Side-chain changes in a minibinder against the fimbrial chaperone StdC

The surface of StdC covered by this binder was centred on a loop carrying a proline and two tyrosines. Beside it lay a hydrophobic stretch with a methionine and another proline, a turn containing aspartates and a tyrosine, and the basic N-terminus. The target was the Enterobacteriaceae fimbrial chaperone protein, possibly just one domain of it, and the binder was an 87-residue helical miniprotein. Every structure and effect described here came from a computer prediction of the interface, with nothing measured in the lab.

Target sequence: MTSRKRKLTAERNAGHLTLRNPTPYYITVAWLGADRSHRLSGFREGVMVPPLGNLPLKAVLPAETRTLWVGYIDDYGGLQMNRYTCDALNCAFKDAGATS

Starting binder: GELPKEIGGIKISEDIYKQLNGKKARKAYNAFYEIYLNSSEEELKEYAKEYLEEWGPVDYSKFSKEQQVIIKLNRQFYEKLAEKLLN

Computed backbone of the complex, before any changes:
Amino acid sequence: MTSRKRKLTAERNAGHLTLRNPTPYYITVAWLGADRSHRLSGFREGVMVPPLGNLPLKAVLPAETRTLWVGYIDDYGGLQMNRYTCDALNCAFKDAGATS
Amino acid sequence: GELPKEIGGIKISEDIYKQLNGKKARKAYNAFYEIYLNSSEEELKEYAKEYLEEWGPVDYSKFSKEQQVIIKLNRQFYEKLAEKLLN
Repeated sequence: MTSRKRKLTAERNAGHLTLRNPTPYYITVAWLGADRSHRLSGFREGVMVPPLGNLPLKAVLPAETRTLWVGYIDDYGGLQMNRYTCDALNCAFKDAGATS
Repeated sequence: GELPKEIGGIKISEDIYKQLNGKKARKAYNAFYEIYLNSSEEELKEYAKEYLEEWGPVDYSKFSKEQQVIIKLNRQFYEKLAEKLLN
């Protein structure tokens, strides 16, 4: 379950992403991509981001990319695709995509 | 080593506790222990209140066995925290 009030954020360092979870709950992420069709290089399986913590990943977001799609798993096991906007260092939630 | 039996007086049910064998599940238990230790009572009340407002039924068939244990632990911790602090 993802809290509707607070969203994950992502930082990139030399292209490698670190997810930060500002909620006190585990959040499951099943998708990371620069678009809705292709997963990022280095992201092969879903991950659980610890509450109030961060999770460094091998996943790489190319330096020129300004959009990140983050797929959350909801309570029913469905994938909720959220769009993020990125600058050189950070990606932050922009809007919710279609729910499944 | 053996995980602490309680988190701030919150005792996780034996069926879940016995399943805390994998690295990720044990890390999850310790994460809730740290939340309890590092949060104010007012923060803990807010976390428990948010849990009651936002969490619903779970289709566990979508998750691996270890993920299911972590989800169950997460839910039971906040259910019991709510019982302790919001009543």

At the start, binder helix 2 lay against target Pro24, Tyr26 and Pro51, and helix 3 met Pro24, Tyr25 and the N-terminus. The following binder loop ran along target Asp75 to Gly77, while helix 4 covered Met48 and the tyrosine loop. All changes below were made in the binder, each candidate being built on the best design so far and compared with it.

1. W55R was predicted to bind better. Trp55, in the loop after helix 3, had rested against target Tyr25, whereas arginine only grazed target Asp74. The binder resettled, bringing its Tyr47 against target Tyr25, Val58 against Ile73 and Ile71 against Met48, while giving up some other contacts. The gain may have come from this new seating more than from the arginine's own contact. W55R was carried forward.

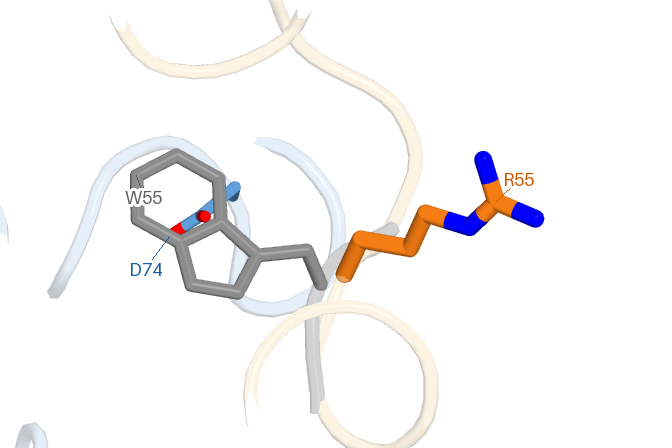
W55R near target Asp74, with the old binder laid onto the new pose, the old side chain in gray, the new one in orange and target residues in blue. Each close-up shows one of several predicted models, with close polar atoms joined by dashes; the text counts only contacts that most of the models share.

2. I35Y with Y47W had a far lower predicted affinity. Binder Ile35 in helix 2 had touched target Pro24 and Pro51, and Tyr47 in helix 3 had touched Pro24 and Tyr25. The candidate could not be placed reliably on the target. Two larger rings near the same proline may have crowded it, and the pair was dropped.

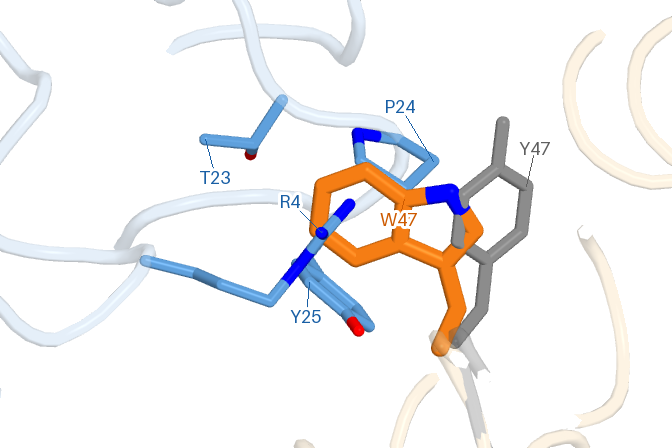
Y47W laid onto the earlier design's pose, near target Pro24 and Tyr25.

3. Y47W alone left predicted affinity about the same and was not kept. The tryptophan retained the contact with target Pro24 and the hydrogen bond from its backbone to Tyr25, but in a shifted pose it leaned on Leu52 instead of Tyr25. That tolerance pointed to I35Y, alone or in combination, as the problem in candidate 2.

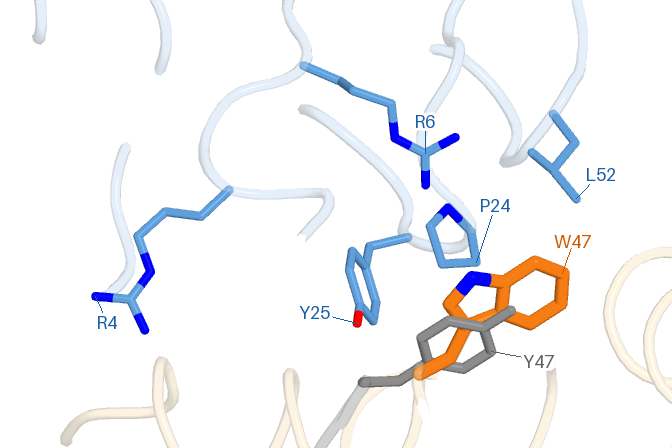
Y47W with target Pro24, Tyr25 and Leu52.

4. A28F with G56H underperformed in silico. Ala28 in helix 2 had touched only target Tyr26, and phenylalanine reached further, to Met48 through Pro51. In the binder loop, His56 met target Tyr76, where glycine had brushed Asp74. The binder moved, however, and its Glu54 lost hold of target Ser3 and Arg4. The added bulk may have unseated it, though neither change was tested separately.

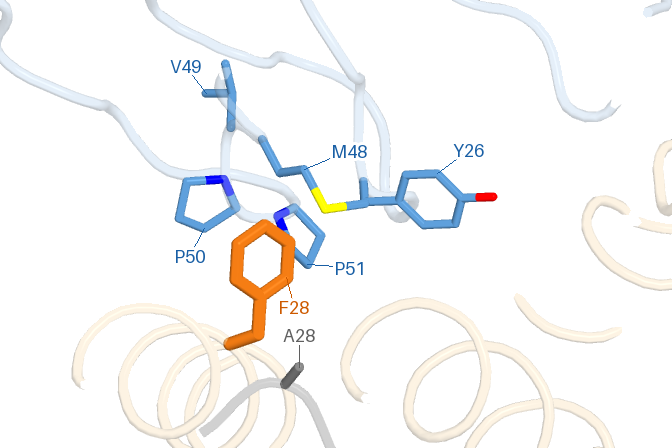
A28F with target Tyr26, Met48, Pro50 and Pro51.

5. E50R, F63N and N74Y together were computed to be highly unfavorable. Binder Glu50 had lain against target Arg4, Phe63 had covered Thr28, Gly46 and Ile73, and Asn74 had hydrogen-bonded to the Tyr26 backbone. No dependable binding arrangement emerged for the candidate. Charge repulsion near Arg4, loss of a hydrophobic ring and crowding at the tyrosine loop were all plausible causes.

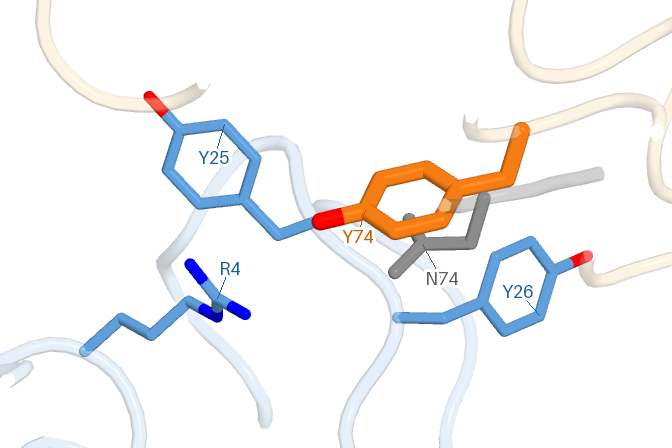
N74Y with target Arg4, Tyr25 and Tyr26.

6. K23E, D59N and N74E together were predicted to bind far better. Position 23 in helix 2 had no lasting target contact with either residue. Loop residue Asp59 had also lacked one, but Asn59 formed a backbone-to-backbone hydrogen bond with target Asp75 and rested on Tyr76. In helix 4, Glu74 kept the hydrogen bond to the target Tyr26 backbone and also lay against Tyr25, presumably thanks to its extra length. Binder Gly56 and Val58 engaged target Asp75 as well. All three changes were carried forward, with their individual shares unresolved.

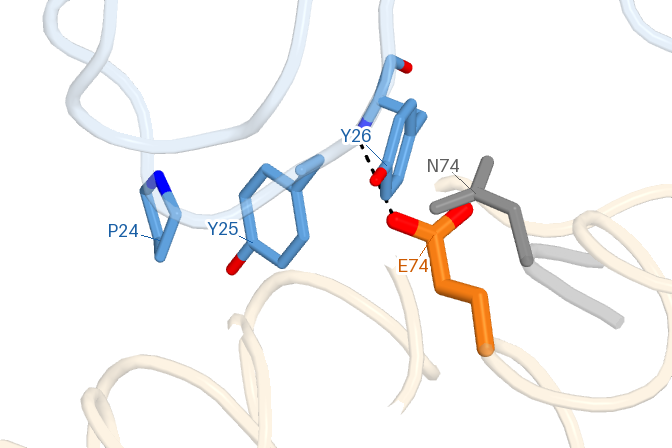
N74E with target Pro24, Tyr25 and Tyr26.

7. A31V made no appreciable difference to predicted affinity. This helix 2 position touched target Pro51 as either alanine or valine. There seemed to be room for a slightly larger hydrophobic group but no reward for it, so alanine stayed.

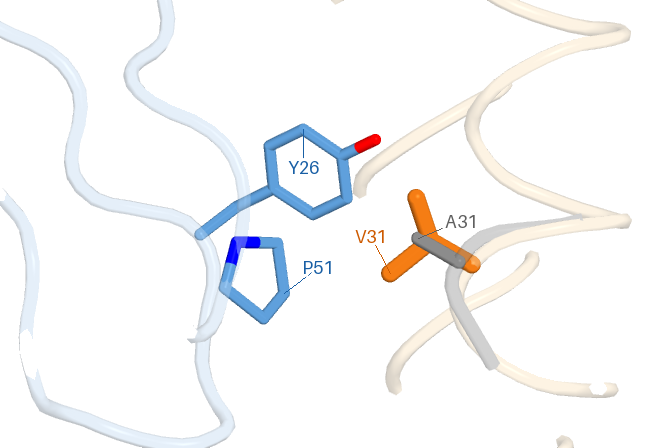
A31V with target Tyr26 and Pro51.

8. A28K, A31F and Y78F together were expected to reduce affinity sharply. Binder Lys28 replaced alanine's nonpolar contact with target Tyr26 by a hydrogen bond from its own backbone, and Phe31 reached Pro50 as well as Pro51. In helix 4, Phe78 lay against target Pro24 and Tyr25 but lacked the hydroxyl that had bonded to the Pro24 backbone. Either that lost bond or the bulk added to helix 2 could have been responsible.

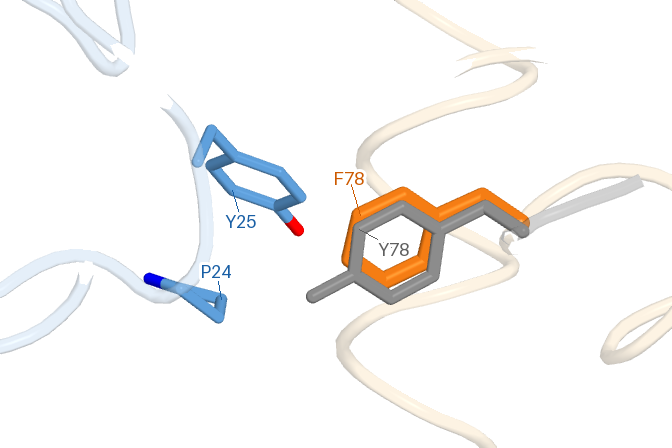
Y78F with target Pro24 and Tyr25.

9. N59D, a reversion, was computed to be roughly neutral. Aspartate lost the backbone bond to target Asp75 and the contact with Tyr76, and neighboring binder Val58 also let go of Asp75. Since this cost so little, D59N was probably not the main source of the gain in candidate 6. Asn59 stayed in the best design so far.

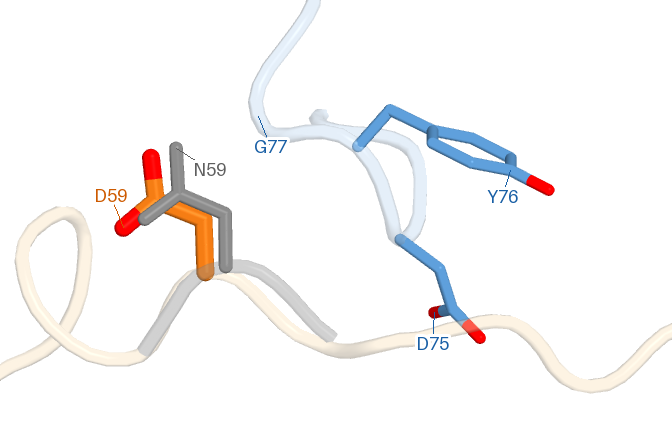
N59D with target Asp75, Tyr76 and Gly77.

10. I35L, F63L and Q67L together were predicted to bind worse. Binder Leu35 kept target Pro24 but lost Pro51. Loop residue Leu63 hardly reached target Thr28, where phenylalanine had covered both Thr28 and Ile73, while Leu67 in helix 4 still touched Met48. Target Asp75 also lost its links to binder Val58, Asn59 and Arg75. The leucines apparently fitted less well as a set, despite being hydrophobic.

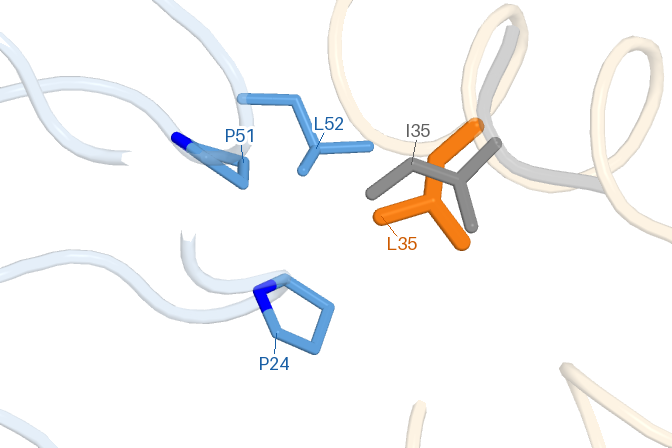
I35L with target Pro24, Pro51 and Leu52.

11. E54Q performed on a par with the best design so far in silico. The salt bridge from this helix 3 position to target Arg4 became a hydrogen bond. A neutral polar partner appeared to be enough there, and glutamate was retained.

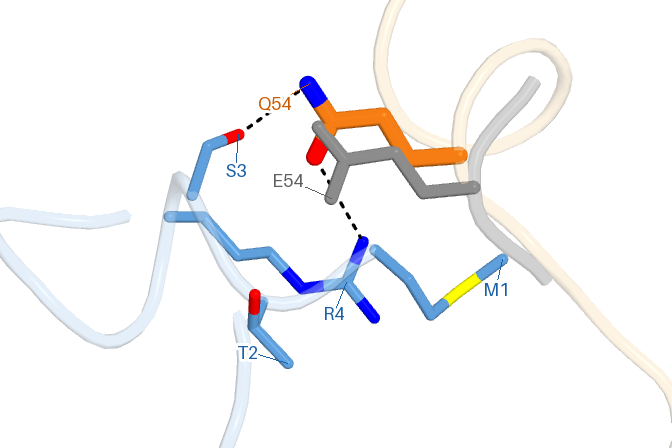
E54Q beside target Met1 to Arg4.

12. With F32M, predicted affinity was essentially unchanged. Methionine in helix 2 lay against target Tyr26 as phenylalanine had, suggesting that hydrophobic cover mattered more than a ring. Binder Glu50 gained a salt bridge to target Arg4 without any net benefit, and Phe32 stayed.

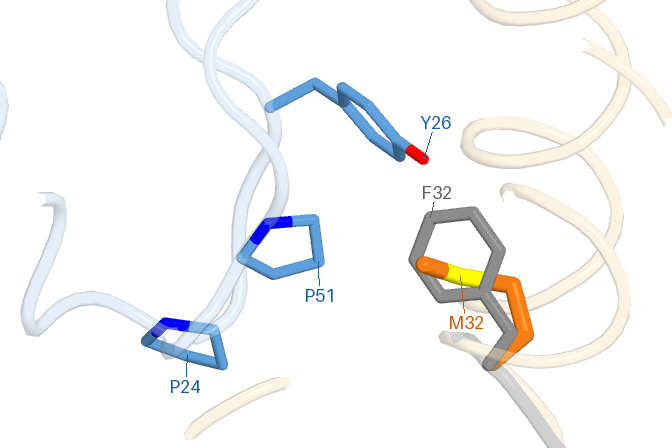
F32M with target Pro24, Tyr26 and Pro51.

13. E74Q was expected neither to enhance nor to reduce affinity. Glutamine reproduced both the contact with target Tyr25 and the hydrogen bond to the Tyr26 backbone. Because the two side chains have the same length, reach and hydrogen bonding seemed more relevant than charge. Glu74 remained.

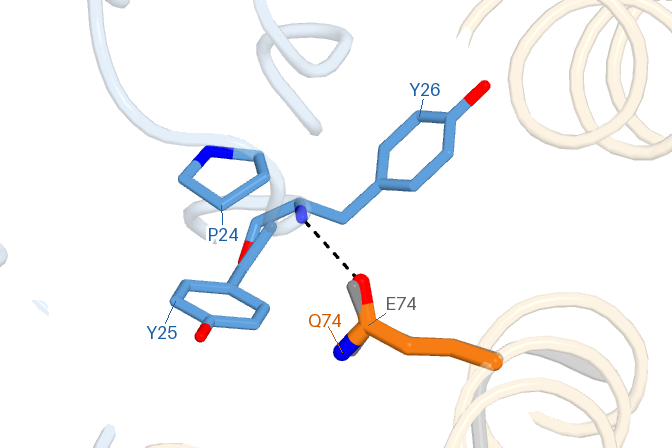
E74Q with target Pro24, Tyr25 and Tyr26.

14. Y47L had a much lower predicted affinity. Leucine still touched target Pro24, and its backbone still bonded to Tyr25, so the contacts did not explain the drop. Flat aromatic rings often stack well on proline, which a branched leucine may have been unable to imitate.

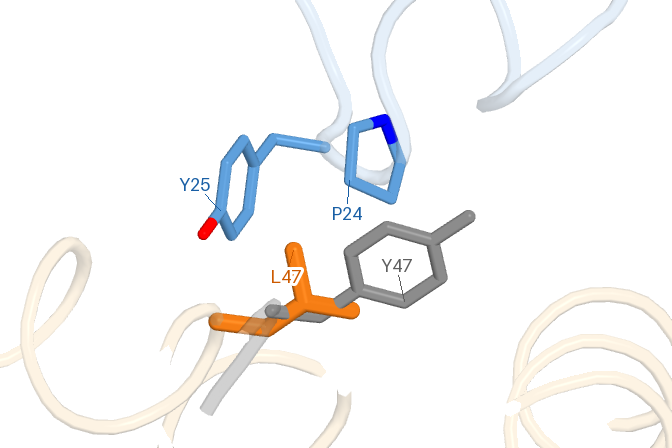
Y47L with target Pro24 and Tyr25.

15. Y47F was predicted to bind about equally well and was not adopted. Phenylalanine preserved the contact with target Pro24 and the backbone bond to Tyr25. Taken with the leucine and tryptophan results, this suggested that binder position 47 needed a ring but could spare the hydroxyl.

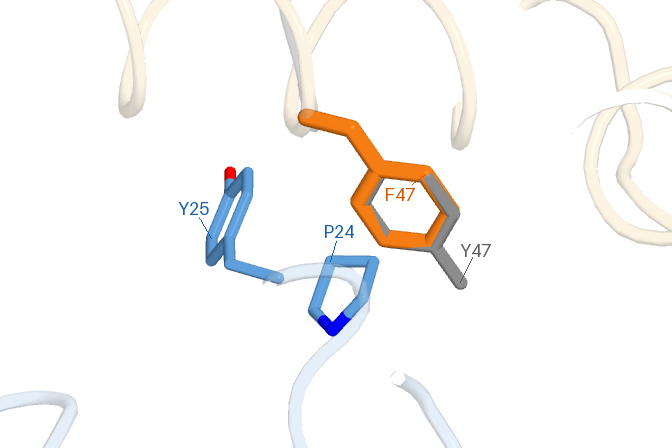
Y47F with target Pro24 and Tyr25.

16. Y47F with K62Q also came out about level in silico. Phe47 behaved as before. Loop residue Lys62 had rested on target Gly77, whereas glutamine only skimmed Gly77 and Ile73, and binder Val58 and Asn59 lost their links to target Asp75. This edge of the interface again seemed able to loosen at little cost. Neither change was kept.

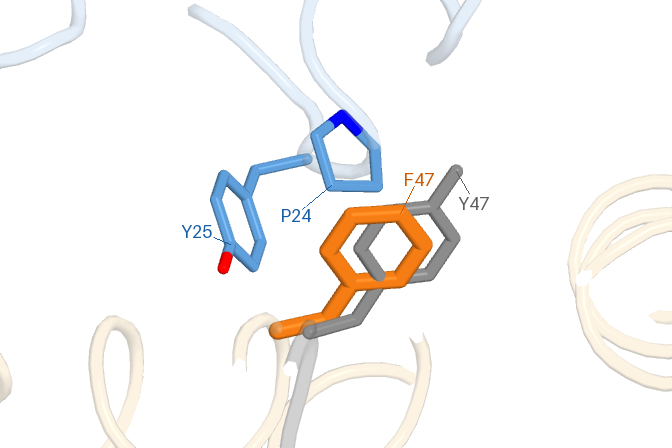
Y47F, here made together with K62Q, beside target Pro24 and Tyr25.

17. I35Y, R55A and Q67L together underperformed badly in silico. The binder moved off its site: Tyr35 met target Ala14 and His16 instead of the two prolines, Ala55 brushed Pro62 instead of Asp75, and Leu67 left Met48 for Ala63 and Ala88. I35Y had also been part of candidate 2, which made an oversized residue at 35 a suspect, although it was never tested alone.

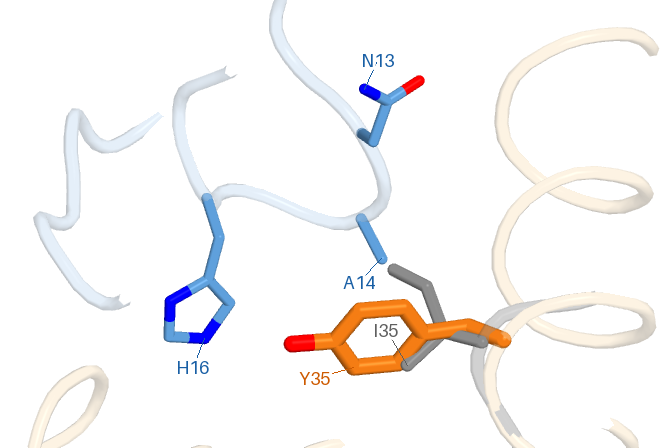
I35Y near target Asn13, Ala14 and His16, with the old binder laid onto the new pose.

18. Y47W with N59V was expected to enhance affinity. Binder Trp47 kept the contact with target Pro24 and the backbone bond to Tyr25, Val59 kept those with Asp75 and Tyr76, and binder Phe32 gained target Pro51. Valine favors an extended backbone and may have offered Tyr76 a better nonpolar surface. Y47W had been neutral in an earlier background, but valine was never tried alone, so the gain could only be assigned to the pair. Both were carried forward.

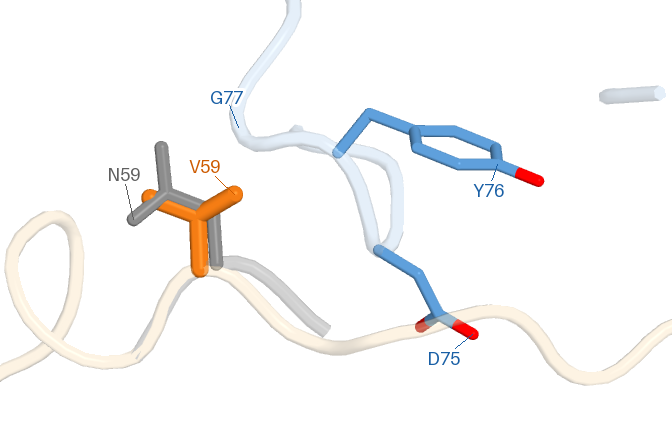
N59V with target Asp75, Tyr76 and Gly77.

19. Q67Y was computed to be unfavorable. Glutamine in helix 4 had lain against target Met48, and tyrosine kept that contact while adding Val47 and a hydrogen bond to the Met48 backbone. The extra contacts did not account for the result, though fitting the ring may have carried a hidden cost. Gln67 stayed.

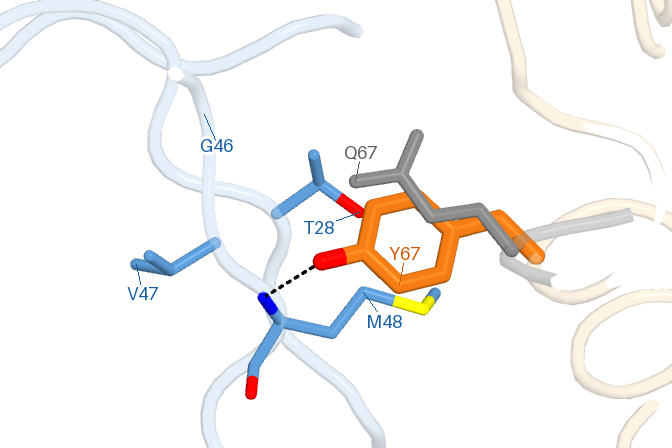
Q67Y with target Thr28, Gly46, Val47 and Met48.

The best design overall was candidate 18, which differed from the start by K23E, Y47W, W55R, D59V and N74E. It had a confidently modelled interface and was predicted to bind far better than the starting binder.

Final binder: GELPKEIGGIKISEDIYKQLNGEKARKAYNAFYEIYLNSSEEELKEWAKEYLEERGPVVYSKFSKEQQVIIKLERQFYEKLAEKLLN

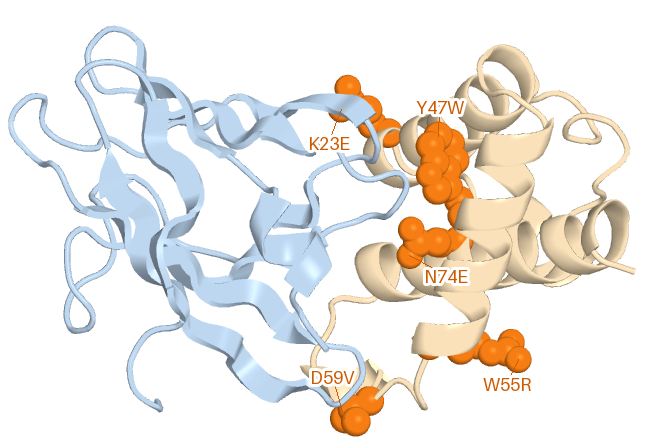
The whole final complex, with the target in pale blue, the binder in pale orange and the side chains that differ from the start as orange spheres.

The predictions favored a binder that wrapped closely around target Pro24, Tyr25 and Tyr26. The clearest preference was for an aromatic ring at binder position 47, against Pro24. Glutamate or glutamine suited position 74, lying along Tyr25 and bonding to the Tyr26 backbone, and phenylalanine or methionine suited position 32, over Tyr26. The best design also kept Tyr78 bonded to the target Pro24 backbone, small residues at 28 and 31, Ile35 on target Pro51, Phe63 over Thr28 and Ile73, and Gln67 and Ile70 on Met48. Support for most of these came only from grouped changes, and Ile70 was never varied.

Around the edges, the predictions favored arginine over tryptophan at binder position 55 and, alongside Trp47, valine at 59 against target Tyr76. Position 54 accepted either an acid or an amide facing target Arg4. The clearest things to avoid were leucine at 47 and tyrosine at 67. Bulky residues at 28, 31 or 35 and the loss of the ring at 63 were also suspect, since they appeared only in candidates predicted to bind worse.